Mutating a nanobody against a HicA family toxin

The starting design is a nanobody that sits against a helix and the neighbouring strands and loops of its target, a HicA family toxin from a type II toxin-antitoxin system of Actinomycetes. All structures and binding effects described here are predicted; none is measured.

Target sequence: MTRNQEILKKLRKAARSAGCSFEFSRSGGSHDIYDLDGVMIVIPRHREINELTTLSIYKAAESKLGKKWWR

Starting nanobody sequence: EVQLVESGGGLVQAGGFLRLSCELRGSISEITINAWFRQAPGKEREFVAGMALGTIYSEFVKGRFTISRDNAKSTVYLQMSSLKPEDTAIYFCARIGVDVDLSDLEIDGYWGRGTQVTVSS

The two are predicted to dock like this:
Amino acid sequence: MTRNQEILKKLRKAARSAGCSFEFSRSGGSHDIYDLDGVMIVIPRHREINELTTLSIYKAAESKLGKKWWR
Amino acid sequence: EVQLVESGGGLVQAGGFLRLSCELRGSISEITINAWFRQAPGKEREFVAGMALGTIYSEFVKGRFTISRDNAKSTVYLQMSSLKPEDTAIYFCARIGVDVDLSDLEIDGYWGRGTQVTVSS
């Protein structure tokens, strides 16, 4: 399990390092949507997120942050 | 009532191809992952592929299997290629909540009954 805030912290740090914007866009029912330089990133609002979901979020960001950027 | 219905399993020779389908009947209101798991006799159930925003594959199927989705048909697919005898198993599709602990012995979620894939040498 990974905390929602740790996922956001990693994305913000990596976006800064890559020179990408990472901005809140809108809320959904049980998730928030962020814009990573034109790529939509869906972050569930749950406090703890399972490892498959966490990895799926990180892989959605690979086009902007690079392959395996979260390692 | 929610039901997941797998189809497309069968007997195939090594090197062959199969496409598994998982149709959702009913609706699921919570955010979930689409996932495929498999279980061979005498082995623990293991993750094969998953999809939410991004796609995830286990290392033993990477490059050979592709997960995809057709939202109009409420169906998720597992396209399998370059099949090996080691891929022989019952394949299960699942919808798993994003906060469900995947290390548990019994993973909560919506599960299909499974479809047999047998790969002969």
């Amino acid at each position: 399990m990974t905390r929602n805030q740790e996922i956001l912290k990693k994305l913000r740090k990596a976006a800064r390092s890559a020179g990408c914007s990472f901005e809140f866009s809108r809320s959904g029912g049980s998730h928030d949507i962020y814009d990573l330089d034109g790529v939509m990133i869906v972050i569930p609002r749950h406090r703890e997120i399972n490892e498959l979901t966490t990895l799926s979020i990180y892989k959605a960001a690979e086009s902007k942050l690079g392959k395996k950027w979260w390692r | 009532e929610v039901q997941l219905v797998e189809s497309g399993g069968g007997l195939v020779q090594a090197g062959g191809f199969l496409r598994l389908s998982c149709e959702l009947r009913g609706s699921i209101s919570e955010i979930t992952i689409n996932a495929w798991f498999r279980q061979a006799p005498g082995k623990e159930r293991e993750f094969v592929a998953g999809m939410a925003l991004g796609t995830i594959y286990s290392e033993f199927v990477k490059g050979r299997f592709t997960i995809s989705r057709d939202n109009a048909k409420s169906t998720v697919y597992l396209q399998m290629s370059s099949l090996k005898p080691e891929d022989t198993a019952i394949y299960f599709c699942a919808r798993i909540g994003v906060d469900v602990d995947l290390s548990d012995l019994e993973i909560d979620g919506y599960w299909g009954r499974g479809t047999q894939v047998t790969v002969s040498s």

Numbering runs sequentially along each chain, without an antibody scheme, and mutations are always in the binder. The binder's Ile33 (CDR1), Phe47 (framework), Ile56 (CDR2) and Leu102 (CDR3) gather around Leu52 of the target helix. The CDR2 backbone hydrogen bonds to target Ser56, and the CDR3 backbone to target Asn50.

Would you expect Ile31Phe, in CDR1, to destabilise the complex?

Result: Yes, the complex is predicted to be greatly destabilised. Binder Ile31 only grazes target Ser30, His31, Val42, Pro44 and His46. A rigid aromatic ring may fit poorly here, but the mutant cannot be placed reliably on the target, so that remains a guess.

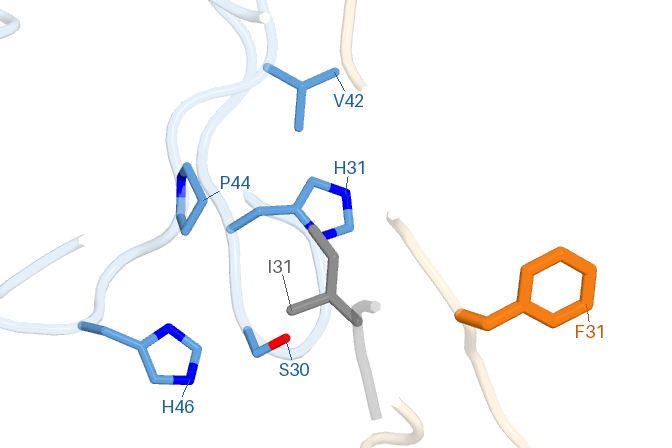
Ile31Phe laid onto the earlier pose near target Ser30, His31 and Pro44, with the old side chain gray, the new one orange and target residues blue. Each close-up shows one of several predicted models, with close polar atoms joined by dashes; the discussion ignores those that don't recur across predictions.

Is the mutant combining Ile31Leu, Ile56Phe, Val98Leu and Asp101Asn a gain, a loss or neutral for binding?

Result: A predicted loss. Beforehand, binder Ile56 lies along the target helix, Val98 fits against target Pro44, His46 and Thr53, and binder Asp101 meets target Met1. The new arrangement is uncertain, and no single mutation can be blamed.

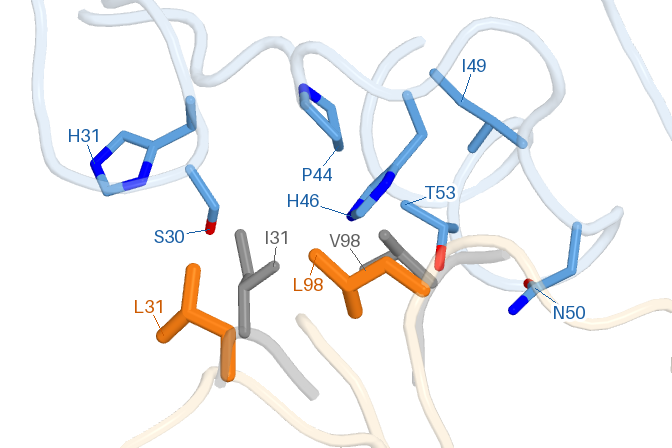
Val98Leu and Ile31Leu, with target Ser30, His31, Pro44, His46 and Thr53.

Might Leu53Gln, in CDR2, make this nanobody a weaker binder?

Result: Not weaker; much stronger, in fact, by prediction. Binder Leu53 rests against target Ile41, Val42 and Ala60. Glutamine keeps the contact with Val42 and the backbone bond to target Ser56, while its amide adds a hydrogen bond to the Val42 backbone. Binder Gly54 also gains a bond to the backbone of Ser56. The target strand apparently offers a polar partner that leucine cannot satisfy. Gln53 is carried forward.

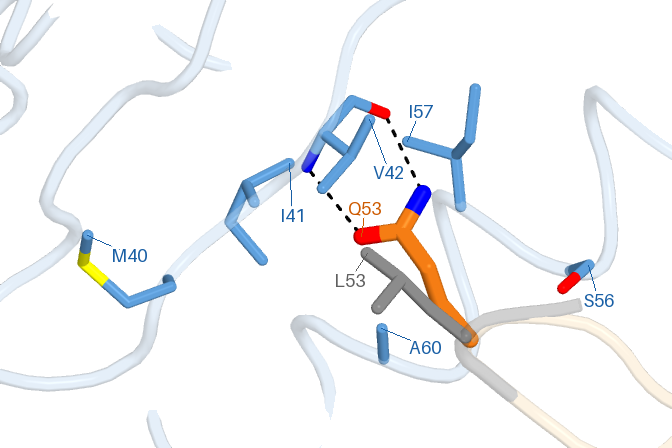
Leu53Gln, with target Met40, Ile41, Val42, Ser56 and Ala60.

If we make Val98Arg in CDR3, do we lose affinity?

Result: Yes, predicted affinity falls sharply. Binder Val98 nestles against target Pro44, His46 and Thr53 while its backbone bonds to target Asn50. No dependable binding geometry emerges with arginine, whose long, charged side chain probably cannot settle where a compact valine sits.

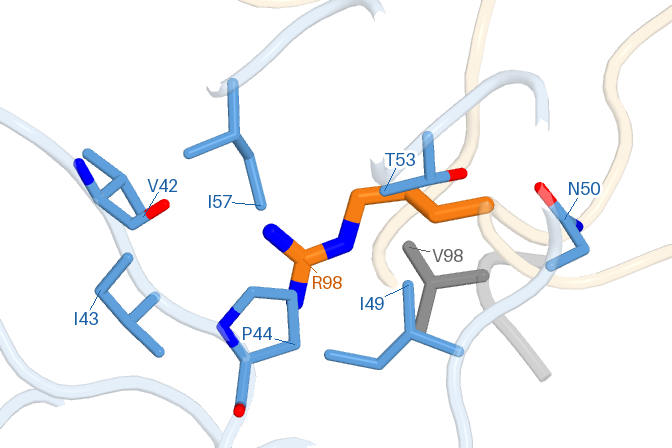
Val98Arg laid onto the earlier pose, with target Pro44, Asn50, Thr53 and Ile57.

A colleague thinks that Ile33His, Ala52Gly, Gly97Ala and Leu102Val together bind more poorly than the best design so far. Do you agree?

Result: The prediction sides with your colleague, by a wide margin. Binder Ile33 and Leu102 both touch target Leu52 beforehand, so a more polar histidine and a shorter valine could erode that hydrophobic patch. The mutant's placement is unresolved, however, and the mutations cannot be separated.

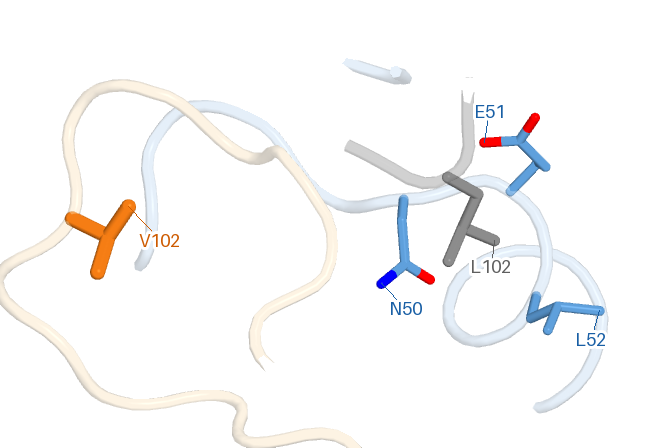
Leu102Val laid onto the earlier pose, with target Asn50, Glu51 and Leu52.

In your view, is the combination of Ile33Phe, Thr55Ser, Gly97Arg and Val100Phe a gain or a loss?

Result: Seemingly a loss, as modelled. Binder Phe33 reaches target Thr53 as well as Leu52, binder position 55 still only brushes target Lys59, and positions 97 and 100 keep their backbone bonds to target Asn50. CDR2 even gains interactions with target Met40, Ser56 and Ala60, so the contacts do not explain the loss.

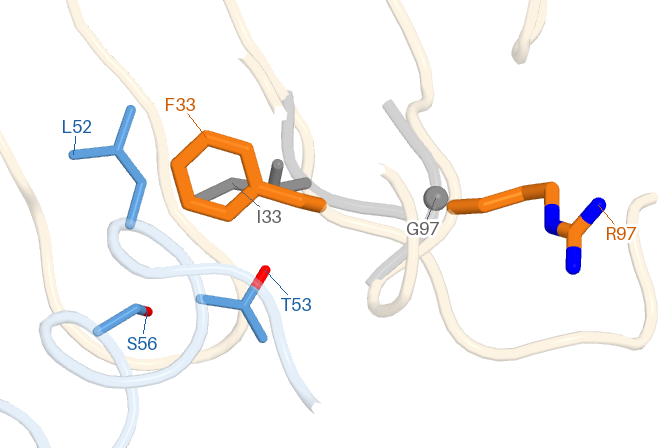
Ile33Phe and Gly97Arg, with target Leu52, Thr53 and Ser56.

Would you expect Val100Gln, in CDR3, to destabilise the complex?

Result: Yes, computed stability drops a great deal. Either residue bonds to target Asn50 through its backbone, and binder Ile33 picks up a contact with target Thr53, so no lost interaction accounts for this. Perhaps valine, which branches close to the backbone, helps hold the loop in shape.

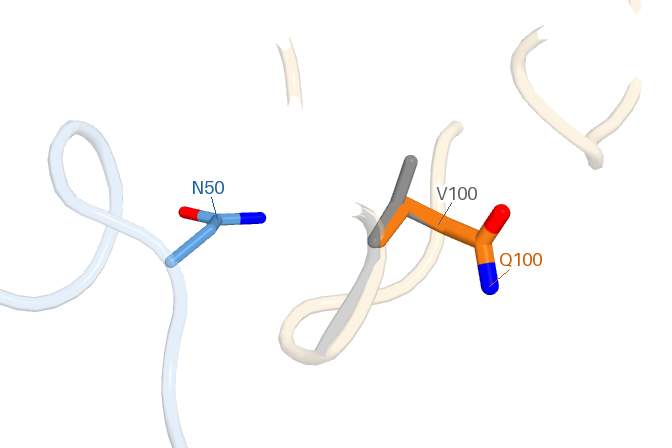
Val100Gln beside target Asn50.

How would you label Gln53Ala: gain, loss or neutral?

Result: A large predicted loss. Alanine's methyl group cannot replace the hydrogen bond from binder Gln53 to the backbone of target Val42, and it offers less surface. The mutant has no trustworthy docked position, but the outcome fits a need for both reach and polarity here.

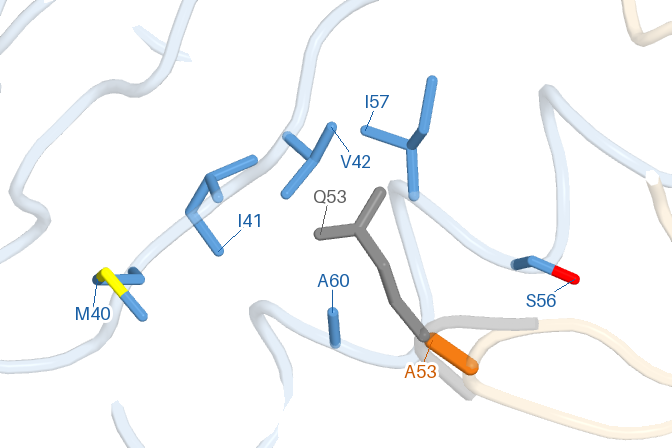
Gln53Ala, with target Met40, Ile41, Val42 and Ser56.

Could you tell whether Ala52Phe, in CDR2, makes a weaker binder?

Result: Not weaker; it is predicted to be far stronger. Binder Ala52 scarcely reaches target Ser56. Phenylalanine lies against target Val42, Pro44, Thr53 and Ile57, and its backbone bonds to Ser56. The ring seems to fill a largely hydrophobic hollow between strand and helix that alanine leaves empty. Binder Gln53 also gains a bond to the backbone of target Met40 and contact with Ala60, while binder Asp101 meets target Met1. Phe52 joins Gln53 in the best design so far.

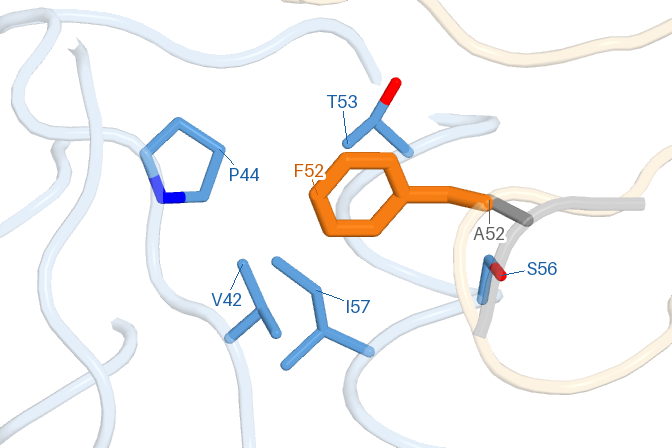
Ala52Phe, with target Val42, Pro44, Thr53, Ser56 and Ile57.

If we make Ile33Thr, Phe52Gln, Ile56His and Asp99Phe together, do we lose affinity?

Result: Yes, modelled affinity falls steeply. More polar side chains replace the binder's ring at 52 and its isoleucines beside target Leu52, while the aspartate against target His46 becomes aromatic. Lost hydrophobic contact is a plausible cause, though the binding mode is unclear and each mutation's share is unknown.

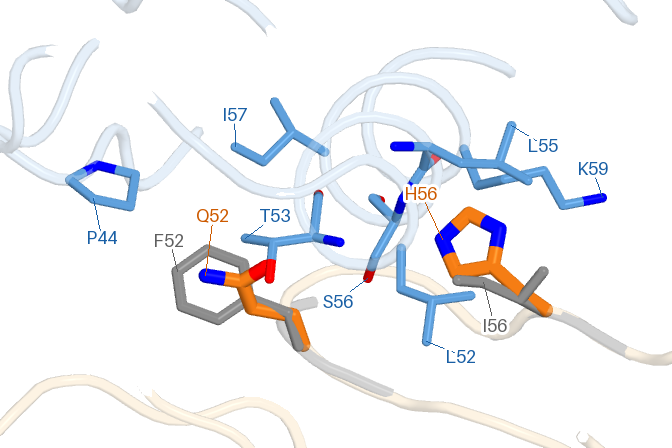
Phe52Gln and Ile56His laid onto the earlier pose, with target Pro44, Leu52, Leu55 and Ile57.

Is it true, as a colleague suspects, that Gln53Glu binds more poorly than the best design so far?

Result: Yes, weaker binding is predicted. Glutamate still touches target Val42 and keeps the backbone bond to Ser56, but loses the bonds to the target's Met40 and Val42 backbone and the contacts with Ile41 and Ala60. Binder Asp101 also leaves target Met1. Glutamine and glutamate are similar in shape, yet a charged carboxylate cannot donate a hydrogen bond, which suggests that this strand needs a donor.

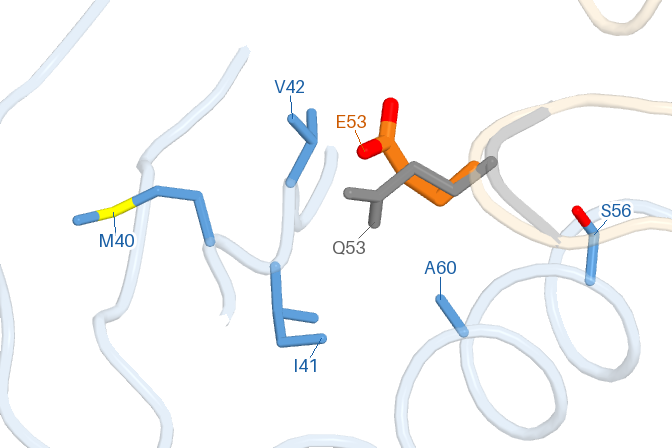
Gln53Glu, with target Met40, Ile41, Val42 and Ala60.

Would you call Val98Ile a gain or a loss for binding?

Result: Seemingly a large loss in predicted binding. Isoleucine retains valine's contacts with target Pro44, His46 and Thr53 and the backbone bonds to Asn50, while binder Ile31 shifts from target His31 to Ser30. These contacts offer no clear explanation, although the extra carbon may strain a close fit.

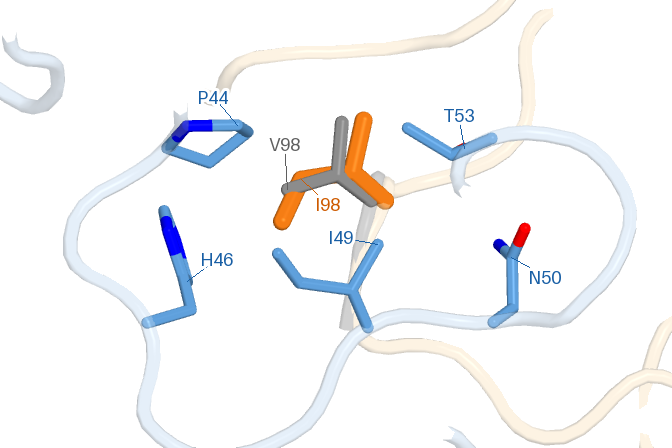
Val98Ile, with target Pro44, His46, Asn50 and Thr53.

Should we expect Gly54Leu, in CDR2, to destabilise the complex?

Result: Yes, the modelled complex is much less stable. Leucine adds contact with target Lys59 and Ala60 and keeps the bond to the side chain of target Ser56, but the backbone-to-backbone bond with that serine disappears. Glycine may permit a close approach or a backbone turn that leucine resists.

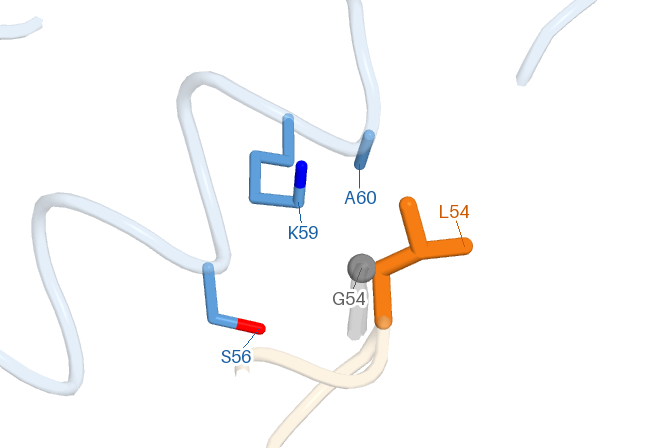
Gly54Leu, with target Ser56, Lys59 and Ala60.

Gain, loss or neutral: which describes Val98Asn?

Result: Loss, and a large one by prediction. Asparagine adds a hydrogen bond to target Thr53 and preserves the interactions with Pro44 and Asn50, but loses touch with target His46. The new bond may not repay the cost of taking an amide out of water.

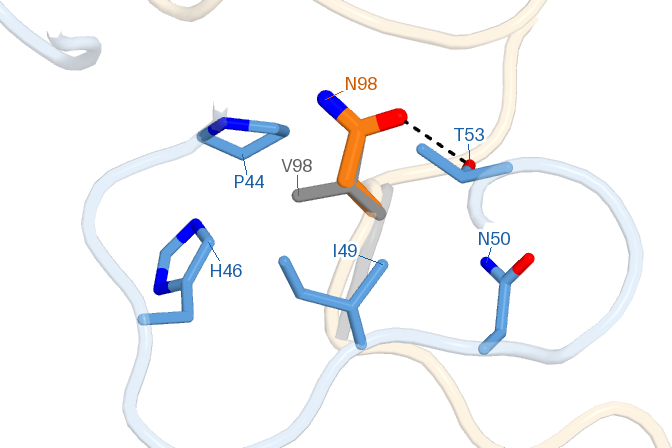
Val98Asn, with target Pro44, His46, Asn50 and Thr53.

Might Phe52Trp, Gly54Arg, Val98Glu and Asp99Tyr together make a weaker binder?

Result: Yes, a far weaker binder is expected. Every replacement is larger, and charges appear where binder Gly54 approaches target Ser56 and where binder Val98 meets target Pro44. Crowding is plausible, but the mutant has no well-defined placement, and it cannot tell us how tryptophan would fare alone.

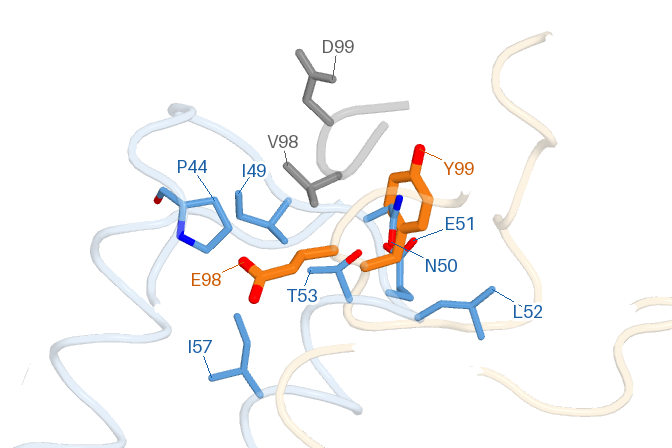
Val98Glu and Asp99Tyr laid onto the earlier pose, with target Pro44, Ile49, Asn50 and Thr53.

Do we lose affinity with Ile56Leu, Gly97Asp, Val98Ile and Leu102Val?

Result: Yes, computed affinity falls a long way. These mutations alter binder residues that touch target Leu52 or bond to target Asn50, and their new contacts cannot be assigned with confidence. Val98Ile is already unfavourable alone and may contribute; the effects of the others are not isolated.

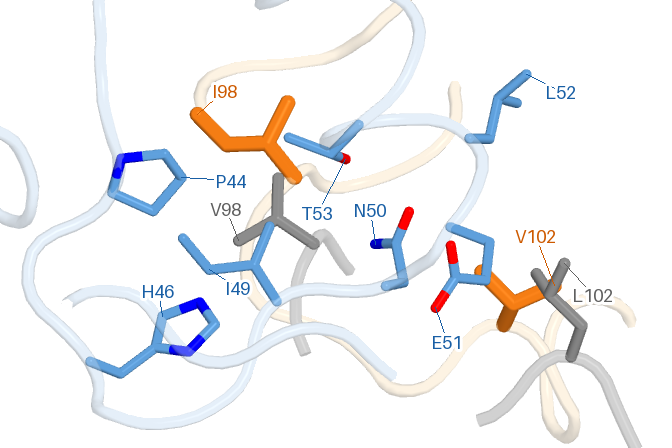
Val98Ile and Leu102Val, with target Pro44, His46, Asn50 and Leu52.

A colleague expects Ile33Leu, Gly97Pro, Asp101Pro and Gly109Ala together to bind more poorly than the best design so far. What is your opinion?

Result: This mutant is predicted to bind more strongly. Binder Leu33 touches target Thr53 as well as Leu52. In CDR3, Pro97 keeps the backbone bond to target Asn50, Pro101 stays against target Met1, and position 109 still has no lasting contact. Proline restricts backbone motion and might hold the loop ready for binding, but no single mutation can take the credit. All are carried forward.

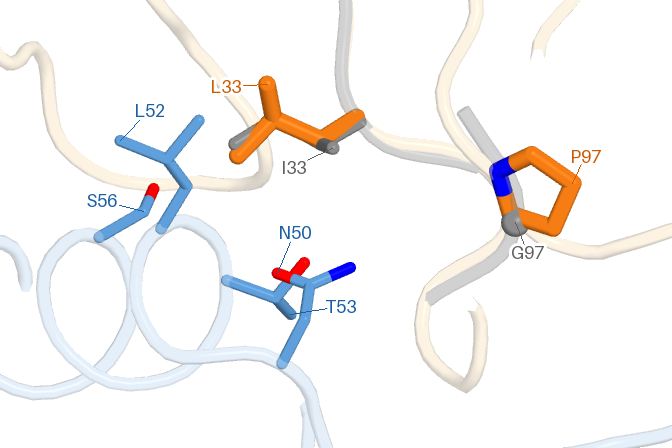
Ile33Leu and Gly97Pro, with target Asn50, Leu52, Thr53 and Ser56.

On this new background, would you judge Gly54Leu a gain or a loss?

Result: Seemingly a loss again, as computed. Leucine once more reaches target Lys59 and Ala60 while giving up the backbone-to-backbone bond with target Ser56, and binder Gln53 loses contact with target Ile41. The repeat suggests that backbone fit matters more here than added surface.

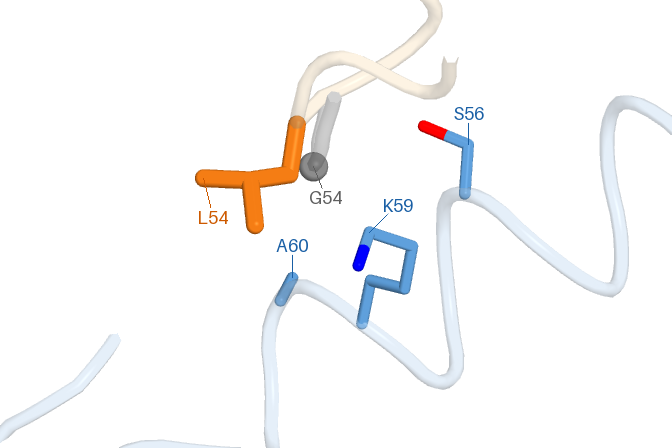
Gly54Leu beside target Ser56, Lys59 and Ala60.

The best design overall carries Ile33Leu, Ala52Phe, Leu53Gln, Gly97Pro, Asp101Pro and Gly109Ala. It is predicted to bind far better than the starting design, and its interface is modelled with confidence.

Final nanobody sequence: EVQLVESGGGLVQAGGFLRLSCELRGSISEITLNAWFRQAPGKEREFVAGMFQGTIYSEFVKGRFTISRDNAKSTVYLQMSSLKPEDTAIYFCARIPVDVPLSDLEIDAYWGRGTQVTVSS

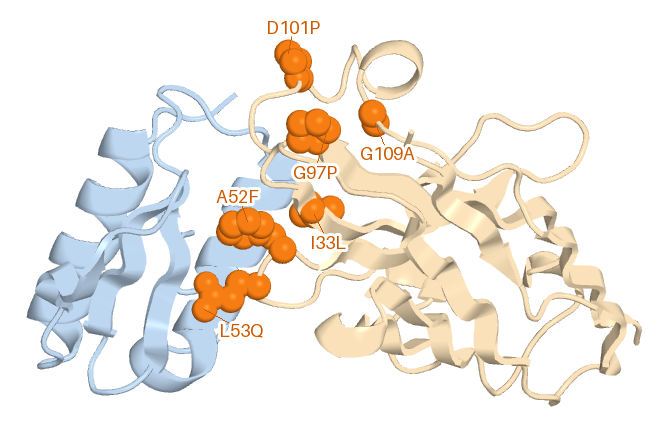
The whole final complex, with the target pale blue, the binder pale orange and side chains that differ from the start as orange spheres.

The predictions favour a binder whose CDR2 spans the target's helix and strand. That means phenylalanine at 52 against target Val42, Pro44, Thr53 and Ile57, glutamine at 53 bonding to the backbone of target Met40 and Val42, and glycine at 54 close to target Ser56. In CDR3 they favour compact valines at 98 and 100, with the backbone bonded to target Asn50, and they accommodate prolines at 97 and 101, tested only as part of a group. The binder's hydrophobic Leu33, Phe47, Ile56 and Leu102 complete the interface around target Leu52.

The predictions disfavour phenylalanine at binder position 31, leucine, alanine or glutamate at 53, leucine at 54, larger or more polar residues at 98, and glutamine at 100. An added contact or hydrogen bond does not by itself promise better predicted binding, especially when it displaces an existing interaction.